Substitutions in a minibinder against an R13L4/SHOC-2-like LRR protein

The target is the disease resistance R13L4/SHOC-2-like LRR domain-containing protein from Percomorphaceae.

Target sequence: MGKKTKAAEGKTITSKAAQNCVELTPEGKRRLNLSFKELAVVPKCIQKLCVMDELDLSRNRIRTVPDFIDSFISICALDLHSNYLEQLPGAIGRLRNLLVLNLCNNRLTSLPSELGLLKNLHTLNLCINQLDALPSSFGALKELCHVSLSDNRFARFPGCLSRLDKLQEVNMAGNPVLAKEAAGHESLVMTERFYMVKESVLCGVCLNKCQAERREMEQ

Starting minibinder: MKLTKQEVQDLFFEAERMAIEGYEENGEPFDKETIKKYLKKLMKKYGFDIKDYKEEIKKLINFDF

Predicted starting complex, target first:
């Protein structure tokens, strides 16, 4: 291949360099910040740094998440956004303390059913992927409040989310479900439950109407 | 009219996608400044000023989405 795939030819990192990426957040959380490191793989050496509250692997060139991700049993936030992930291992479902999982801007076509085991999950970002369905096990994510599914391939609203009473926000912008079925009406904009639409697809009159009509859906 | 937190997040990740494409196709740097450049363009295109969202953007760049 004449063009090297720059996203596939990332770097690795030493154990010492990884230790220097441990930060304290303003809230006193221990974060392992490996974002912007051009990593091609999740470095095996970080397994020794598994006592962490947050793991940031965003903005790298990672194609697979290894099973040892389950060593990070204490994390409440995992950021894998802007990588080249095509799938996730079921091992990610063992991260039972997760509150926030960011998988935006990857190449995901499916998700493992084990994500339904993340019973504390509050925020799930899946925007800019190639998903057309969610596992039915997502009906068990009873703490889920915020979901972004924008810019995916959903032809229908995923029914497993309809049973989640704590959902406040589901973003479905940029999926075929609205362009094909709505017939020119984009009523799901700016609602706290179902839809956040980029400004370019919304008229001002429709926005005002959508906000007024969505109060019933909040009950 | 002000963008919600989620809308800022969506625009931010769109800007990141543009930065990744610029890196892969044209050899542009993939860094925080390039992402901000594209985000500024996107926000201006839709009638919003990036300066009004400094704290939200700082959180997104630093893993506090």
């Amino acid at each position: 291949m004449g063009k090297k795939t720059k996203a596939a030819e990332g770097k690795t990192i030493t154990s010492k360099a990884a230790q220097n990426c441990v930060e304290l957040t303003p809230e006193g959380k221990r974060r392992l910040n490996l974002s912007f490191k051009e990593l091609a793989v999740v470095p095996k050496c970080i397994q020794k740094l598994c006592v962490m509250d947050e793991l940031d692997l965003s903005r790298n060139r990672i194609r697979t998440v290894p099973d040892f991700i389950d060593s990070f049993i204490s994390i409440c936030a995992l950021d894998l956004h802007s990588n080249y992930l095509e799938q996730l291992p079921g091992a990610i479902g063992r991260l039972r303390n997760l509150l926030v999982l960011n998988l935006c801007n990857n190449r995901l076509t499916s998700l493992p059913s084990e994500l339904g085991l993340l019973k504390n999950l509050h925020t799930l970002n899946l925007c800019i992927n190639q998903l057309d369905a969610l596992p039915s096990s997502f009906g068990a994510l009873k703490e889920l409040c915020h979901v972004s599914l924008s810019d995916n391939r959903f032809a229908r609203f995923p029914g497993c989310l309809s049973r989640l009473d704590k959902l406040q926000e589901v973003n479905m912008a940029g999926n075929p479900v609205l362009a094909k079925e709505a017939a020119g009406h984009e009523s799901l904009v700016m609602t706290e439950r179902f839809y956040m639409v980029k400004e370019s697809v919304l008229c001002g009159v429709c926005l005002n109407k959508c906000q007024a009509e969505r109060r019933e859906m909040e009950q | 009219m002000k963008l919600t937190k989620q809308e800022v997040q969506d625009l931010f990740f769109e800007a990141e996608r543009m930065a990744i494409e610029g890196y892969e196709e044209n050899g542009e740097p993939f860094d925080k400044e390039t992402i901000k450049k594209y985000l500024k363009k996107l926000m201006k295109k839709y009638g919003f000023d990036i300066k009004d969202y400094k704290e939200e953007i700082k959180k997104l760049i630093n893993f506090d989405f």

All structures and changes in binding described here are computed predictions, not measurements.

If F30L were adopted, would it be worth keeping? Phe30 lies in a binder loop, and its contacts are unknown because the starting design cannot be placed reliably on the target. The answer is no: predicted binding declines. The variant has no trustworthy placement either, so contacts cannot explain the loss.

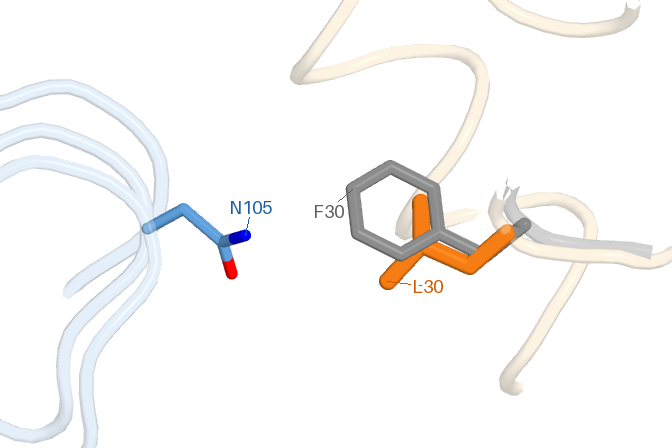
F30L near target Asn105, with the old binder overlaid on the new pose, the old side chain gray, the new one orange and the target blue. These views use one predicted model apiece and draw its polar contacts as dashes; the discussion ignores those that don't recur across predictions.

What would F30Y, which keeps that loop residue's ring and adds a hydroxyl, do to target engagement? Weaker engagement is predicted. The binder's position stays uncertain, and phenylalanine remains preferred to both leucine and tyrosine.

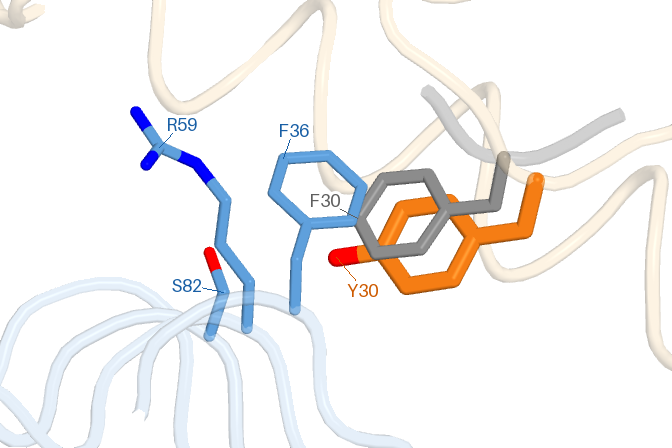
F30Y with target Phe36, Arg59 and Ser82.

Is F13Y/Y46R, which adds a hydroxyl in the binder's first helix and a positive charge in its second, better than the running best, worse or the same? It is predicted to bind about the same and is not kept. No dependable pose emerges, and the separate effects of the substitutions are unknown.

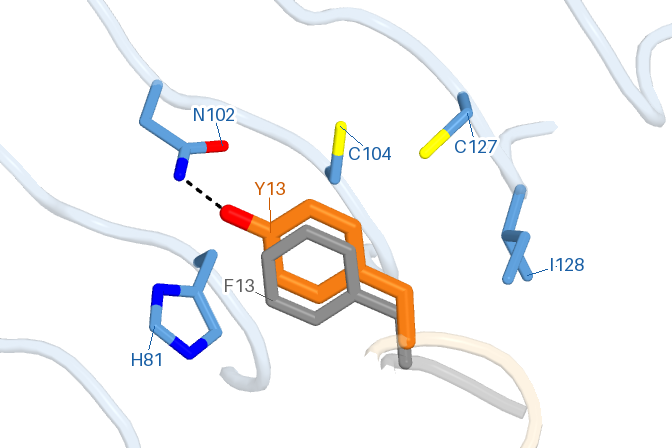
F13Y with target His81, Asn102, Cys104, Cys127 and Ile128.

Is E16R/L60I, a charge reversal in the first helix with a change of side-chain branching in the third, likely to strengthen binding? No, it is expected to weaken it. With the pose unresolved and both changes made together, neither can be singled out.

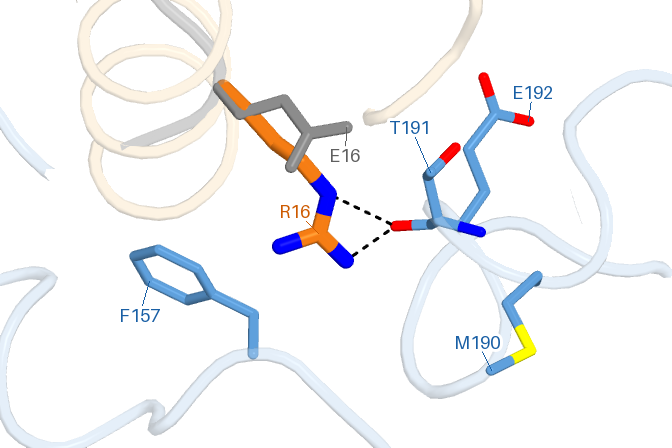
E16R with target Phe157, Met190, Thr191 and Glu192, the old binder overlaid on the new pose.

Would E24S, which trades an acid in the first helix for a short, neutral side chain, be worth adopting? No, computed binding declines. The complex is too uncertain to show why.

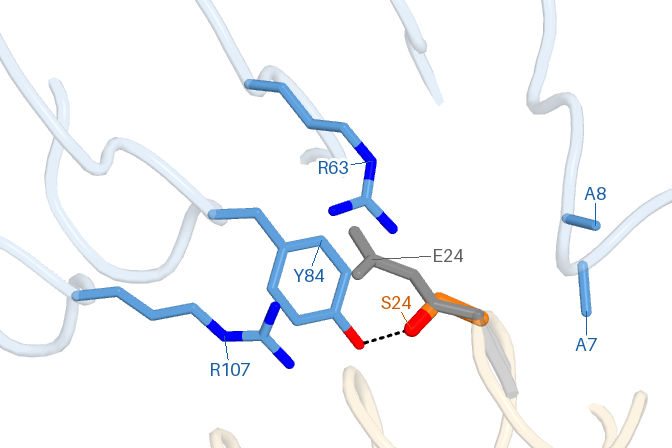
E24S near target Arg63, Tyr84 and Arg107, with the old binder superimposed on the new pose.

What follows from L60M/F63Y, which puts a flexible methionine in the third helix and a tyrosine in the loop beyond it? The model predicts weaker engagement. It still finds no convincing way to seat the binder, leaving the cause open.

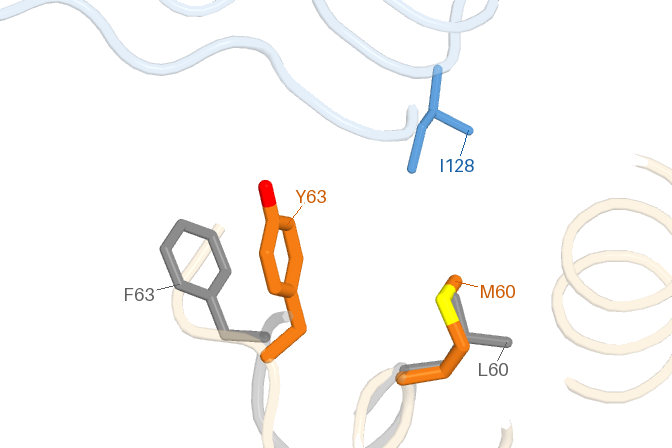
L60M/F63Y with target Ile128, the old binder overlaid on the new pose.

How does R17W/F63T, adding a bulky ring to the first helix and removing one from the terminal loop, compare with the running best? Its predicted binding is worse. There are no reliable contacts to interpret for either substitution.

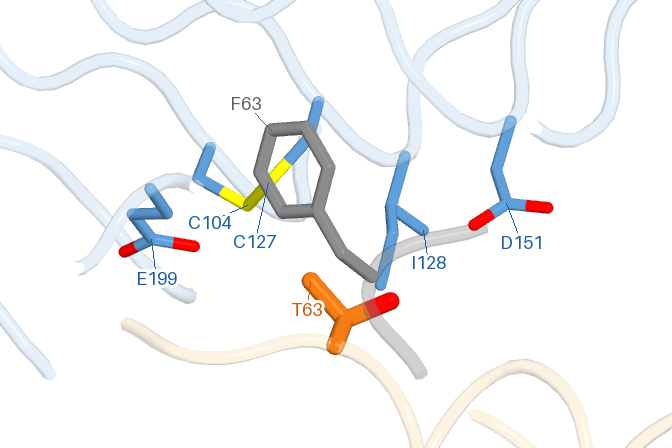
F63T near target Cys104, Cys127, Ile128 and Asp151, with the old binder superimposed on the new pose.

Is E16T, replacing binder Glu16 with a short, uncharged residue, likely to strengthen binding? No, the prediction is weaker binding, again without a settled pose. Threonine branches close to the backbone and suits helices less well than glutamate, so both shape and lost charge might matter.

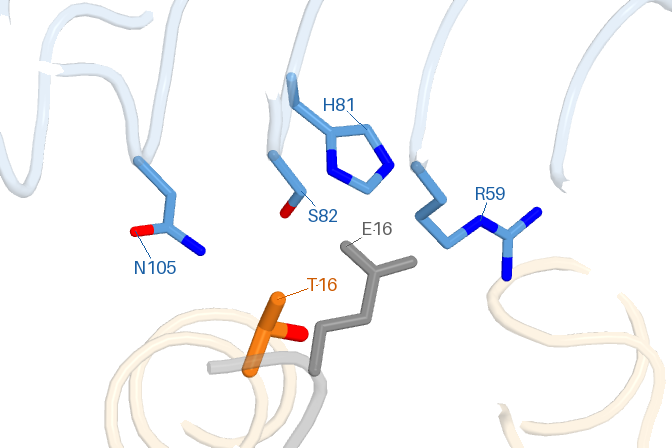
E16T with target Arg59, His81, Ser82 and Asn105.

If F13I replaced the ring of binder Phe13 with a branched aliphatic group, would it be worth keeping? No, modelled binding declines, and the starting design remains the running best. The position may prefer a ring, though the placement is too doubtful to confirm that.

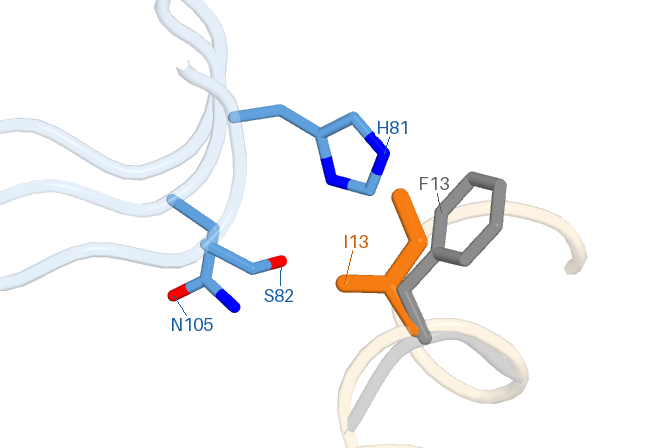
F13I with target His81, Ser82 and Asn105, the old binder overlaid on the new pose.

What happens to engagement with I20Q, which turns a hydrophobic residue of the first helix into a polar amide? It is predicted to become far stronger, and this variant becomes the running best. The binder now has a credible pose, in which its Gln20 rests against target Ser82 and hydrogen bonds to that residue's backbone and to target Asn105. An amide can both donate and accept hydrogen bonds, which isoleucine's side chain cannot, so it plausibly anchors the helix on this polar patch.

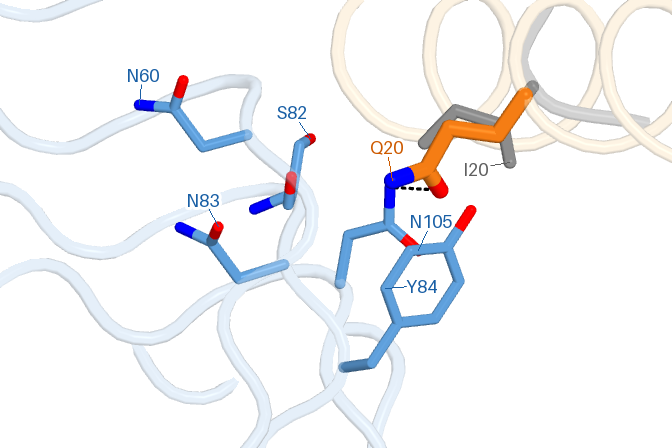
I20Q with target Asn60, Ser82, Asn83, Tyr84 and Asn105.

Is E24M better than the running best, worse or the same? Before the change, binder Glu24 lies against target Tyr84 and hydrogen bonds to it. The variant is predicted to bind worse. Met24 still touches Tyr84 and also reaches target Ala8, but the hydrogen bond is gone, and the added nonpolar contact apparently does not make up for it.

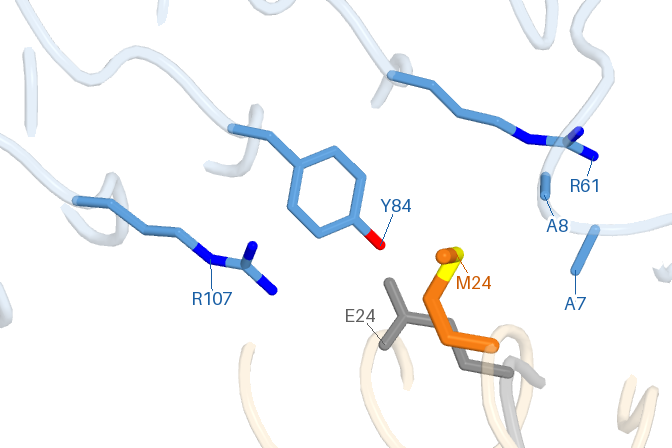
E24M with target Ala8, Arg61, Tyr84 and Arg107.

Is E16D likely to strengthen binding? Binder Glu16 lies along target Arg59, forms a salt bridge with it, and hydrogen bonds to target His81 and Ser82. No, the shorter acid is expected to weaken binding. Asp16 retains those interactions and adds packing against Ser82, while binder Ile61 meets Arg59. Elsewhere, however, binder Asp10 loses its hydrogen bond to target Ser150. Keeping the same partners with a shorter reach may disturb the fit farther along the helix.

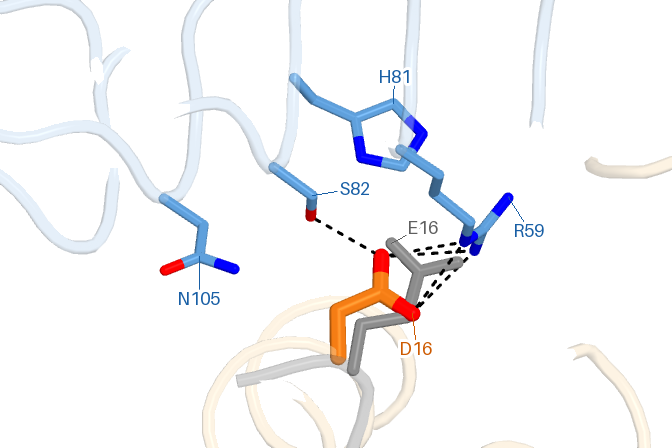
E16D with target Arg59, His81, Ser82 and Asn105.

Would Q9E be worth keeping, where Gln9 of the binder's first helix only grazes target Asn125? Yes, predicted binding improves, and Q9E joins I20Q in the running best. Glu9 itself has no persistent partner on the target. The gains appear elsewhere: the backbone of binder Leu60 hydrogen bonds to target Arg59, and binder Ile61 settles against target Phe36 and Arg59. The benefit seems indirect, and the contacts do not reveal how the new charge produces it.

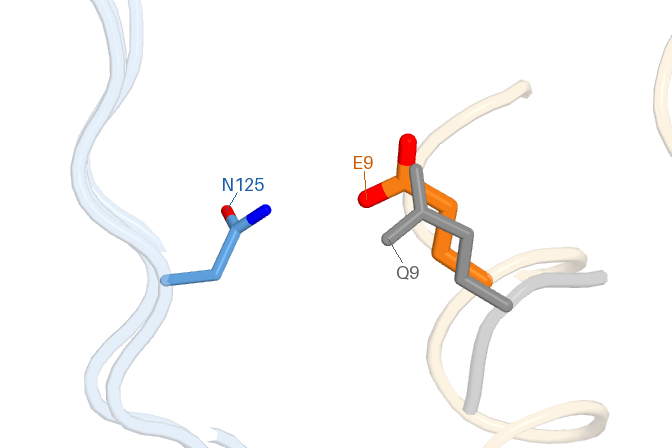
Q9E with target Asn125.

What would Q6S/F13Y do to engagement? In the first helix, binder Gln6 contacts target Glu169 and Tyr195, hydrogen bonding to the former, while binder Phe13 sits against target His81, Cys104 and Cys127. Stronger engagement is predicted, and both substitutions are carried forward. Ser6 touches target Met196, and Tyr13 keeps the ring's contacts while adding a hydrogen bond to target Asn102. The binder shifts, and its Glu7 loses a salt bridge to target Arg193. The new hydroxyl and the smaller residue at position 6 may together allow a better fit. Neither can take the credit alone, since F13Y's earlier appearance is also in a pair.

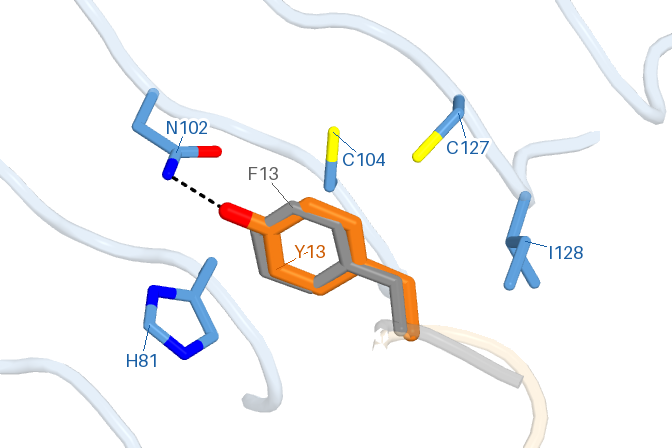
F13Y with target His81, Asn102, Cys104, Cys127 and Ile128.

Does D10E come out better than the running best, worse or the same? It lengthens Asp10, which hydrogen bonds from the binder's first helix to target Ser150 and Asn171. Computed binding is worse. Glu10 keeps both partners, adds a hydrogen bond to target Ser148 and touches target Cys127. The pose moves, bringing binder Phe12, Glu16 and Phe30 against target Arg59, Ser82 and Phe36, respectively. These extra contacts do not explain the decline, although the longer acid might impose a less favorable geometry.

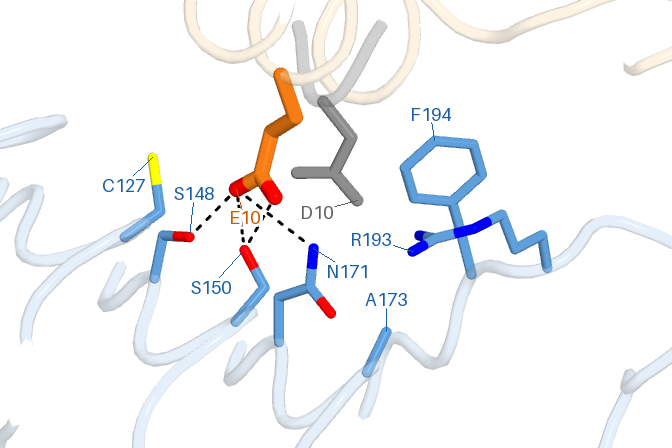
D10E with target Cys127, Ser148, Ser150 and Asn171.

Is N26D likely to strengthen binding, where Asn26 of the binder's first helix makes no lasting contact with the target? No, it is predicted to be about neutral, and the running best is unchanged. Asp26 only brushes target Lys3 and Lys4, while binder Gln20 loses its hydrogen bond to the backbone of target Ser82. Any attraction to the lysines may be too faint to matter, or may be offset by that loss.

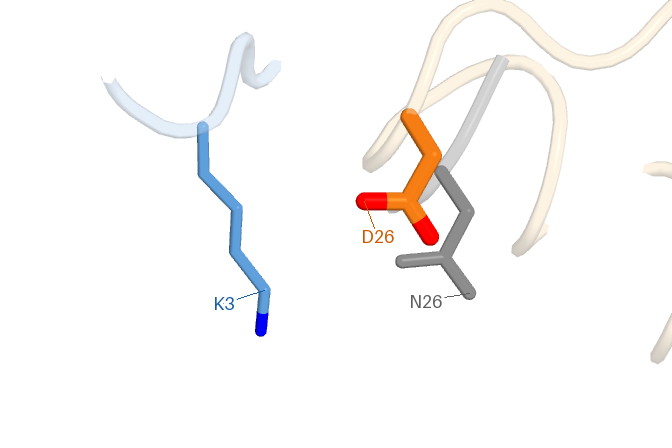
N26D with target Lys3.

The best design overall carries Q6S/Q9E/F13Y/I20Q. It is predicted to bind far better than the starting design, through a confidently modelled interface.

Final sequence: MKLTKSEVEDLFYEAERMAQEGYEENGEPFDKETIKKYLKKLMKKYGFDIKDYKEEIKKLINFDF

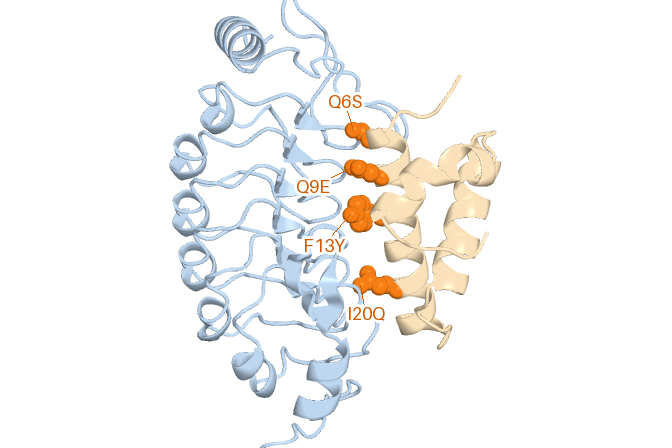
The final complex, with the target pale blue, the binder pale orange and the Q6S/Q9E/F13Y/I20Q side chains as orange spheres.

What does this target want from a binder? The predictions favor a first helix that presents polar groups at the proper reach. The clearest gain comes from glutamine at position 20, bonding to target Asn105 and the Ser82 backbone. They favor a short acid at 10 for target Ser150 and Asn171, a longer acid at 16 for target Arg59, His81 and Ser82, and glutamate at 24, which in the final design bonds to target Tyr84 and forms a salt bridge with target Arg107. Tyrosine at 13 and a small serine at 6 are favored as a pair, and glutamate at 9 appears to help indirectly.

Around that core, binder Arg17 rests on target Asn105 and binder Tyr23 hydrogen bonds to target Arg61. Binder Phe30, Lys32, Ile35, Ile61 and the Leu60 backbone hold the patch formed by target Phe36 and Arg59. The predictions argue against changing the length of the acids at 10 and 16, replacing Glu16 with threonine, or replacing Glu24 with serine or methionine. On the less certain evidence of unresolved poses, they also disfavor isoleucine at 13 and leucine or tyrosine at 30. Extra contacts alone are no assurance of better predicted binding.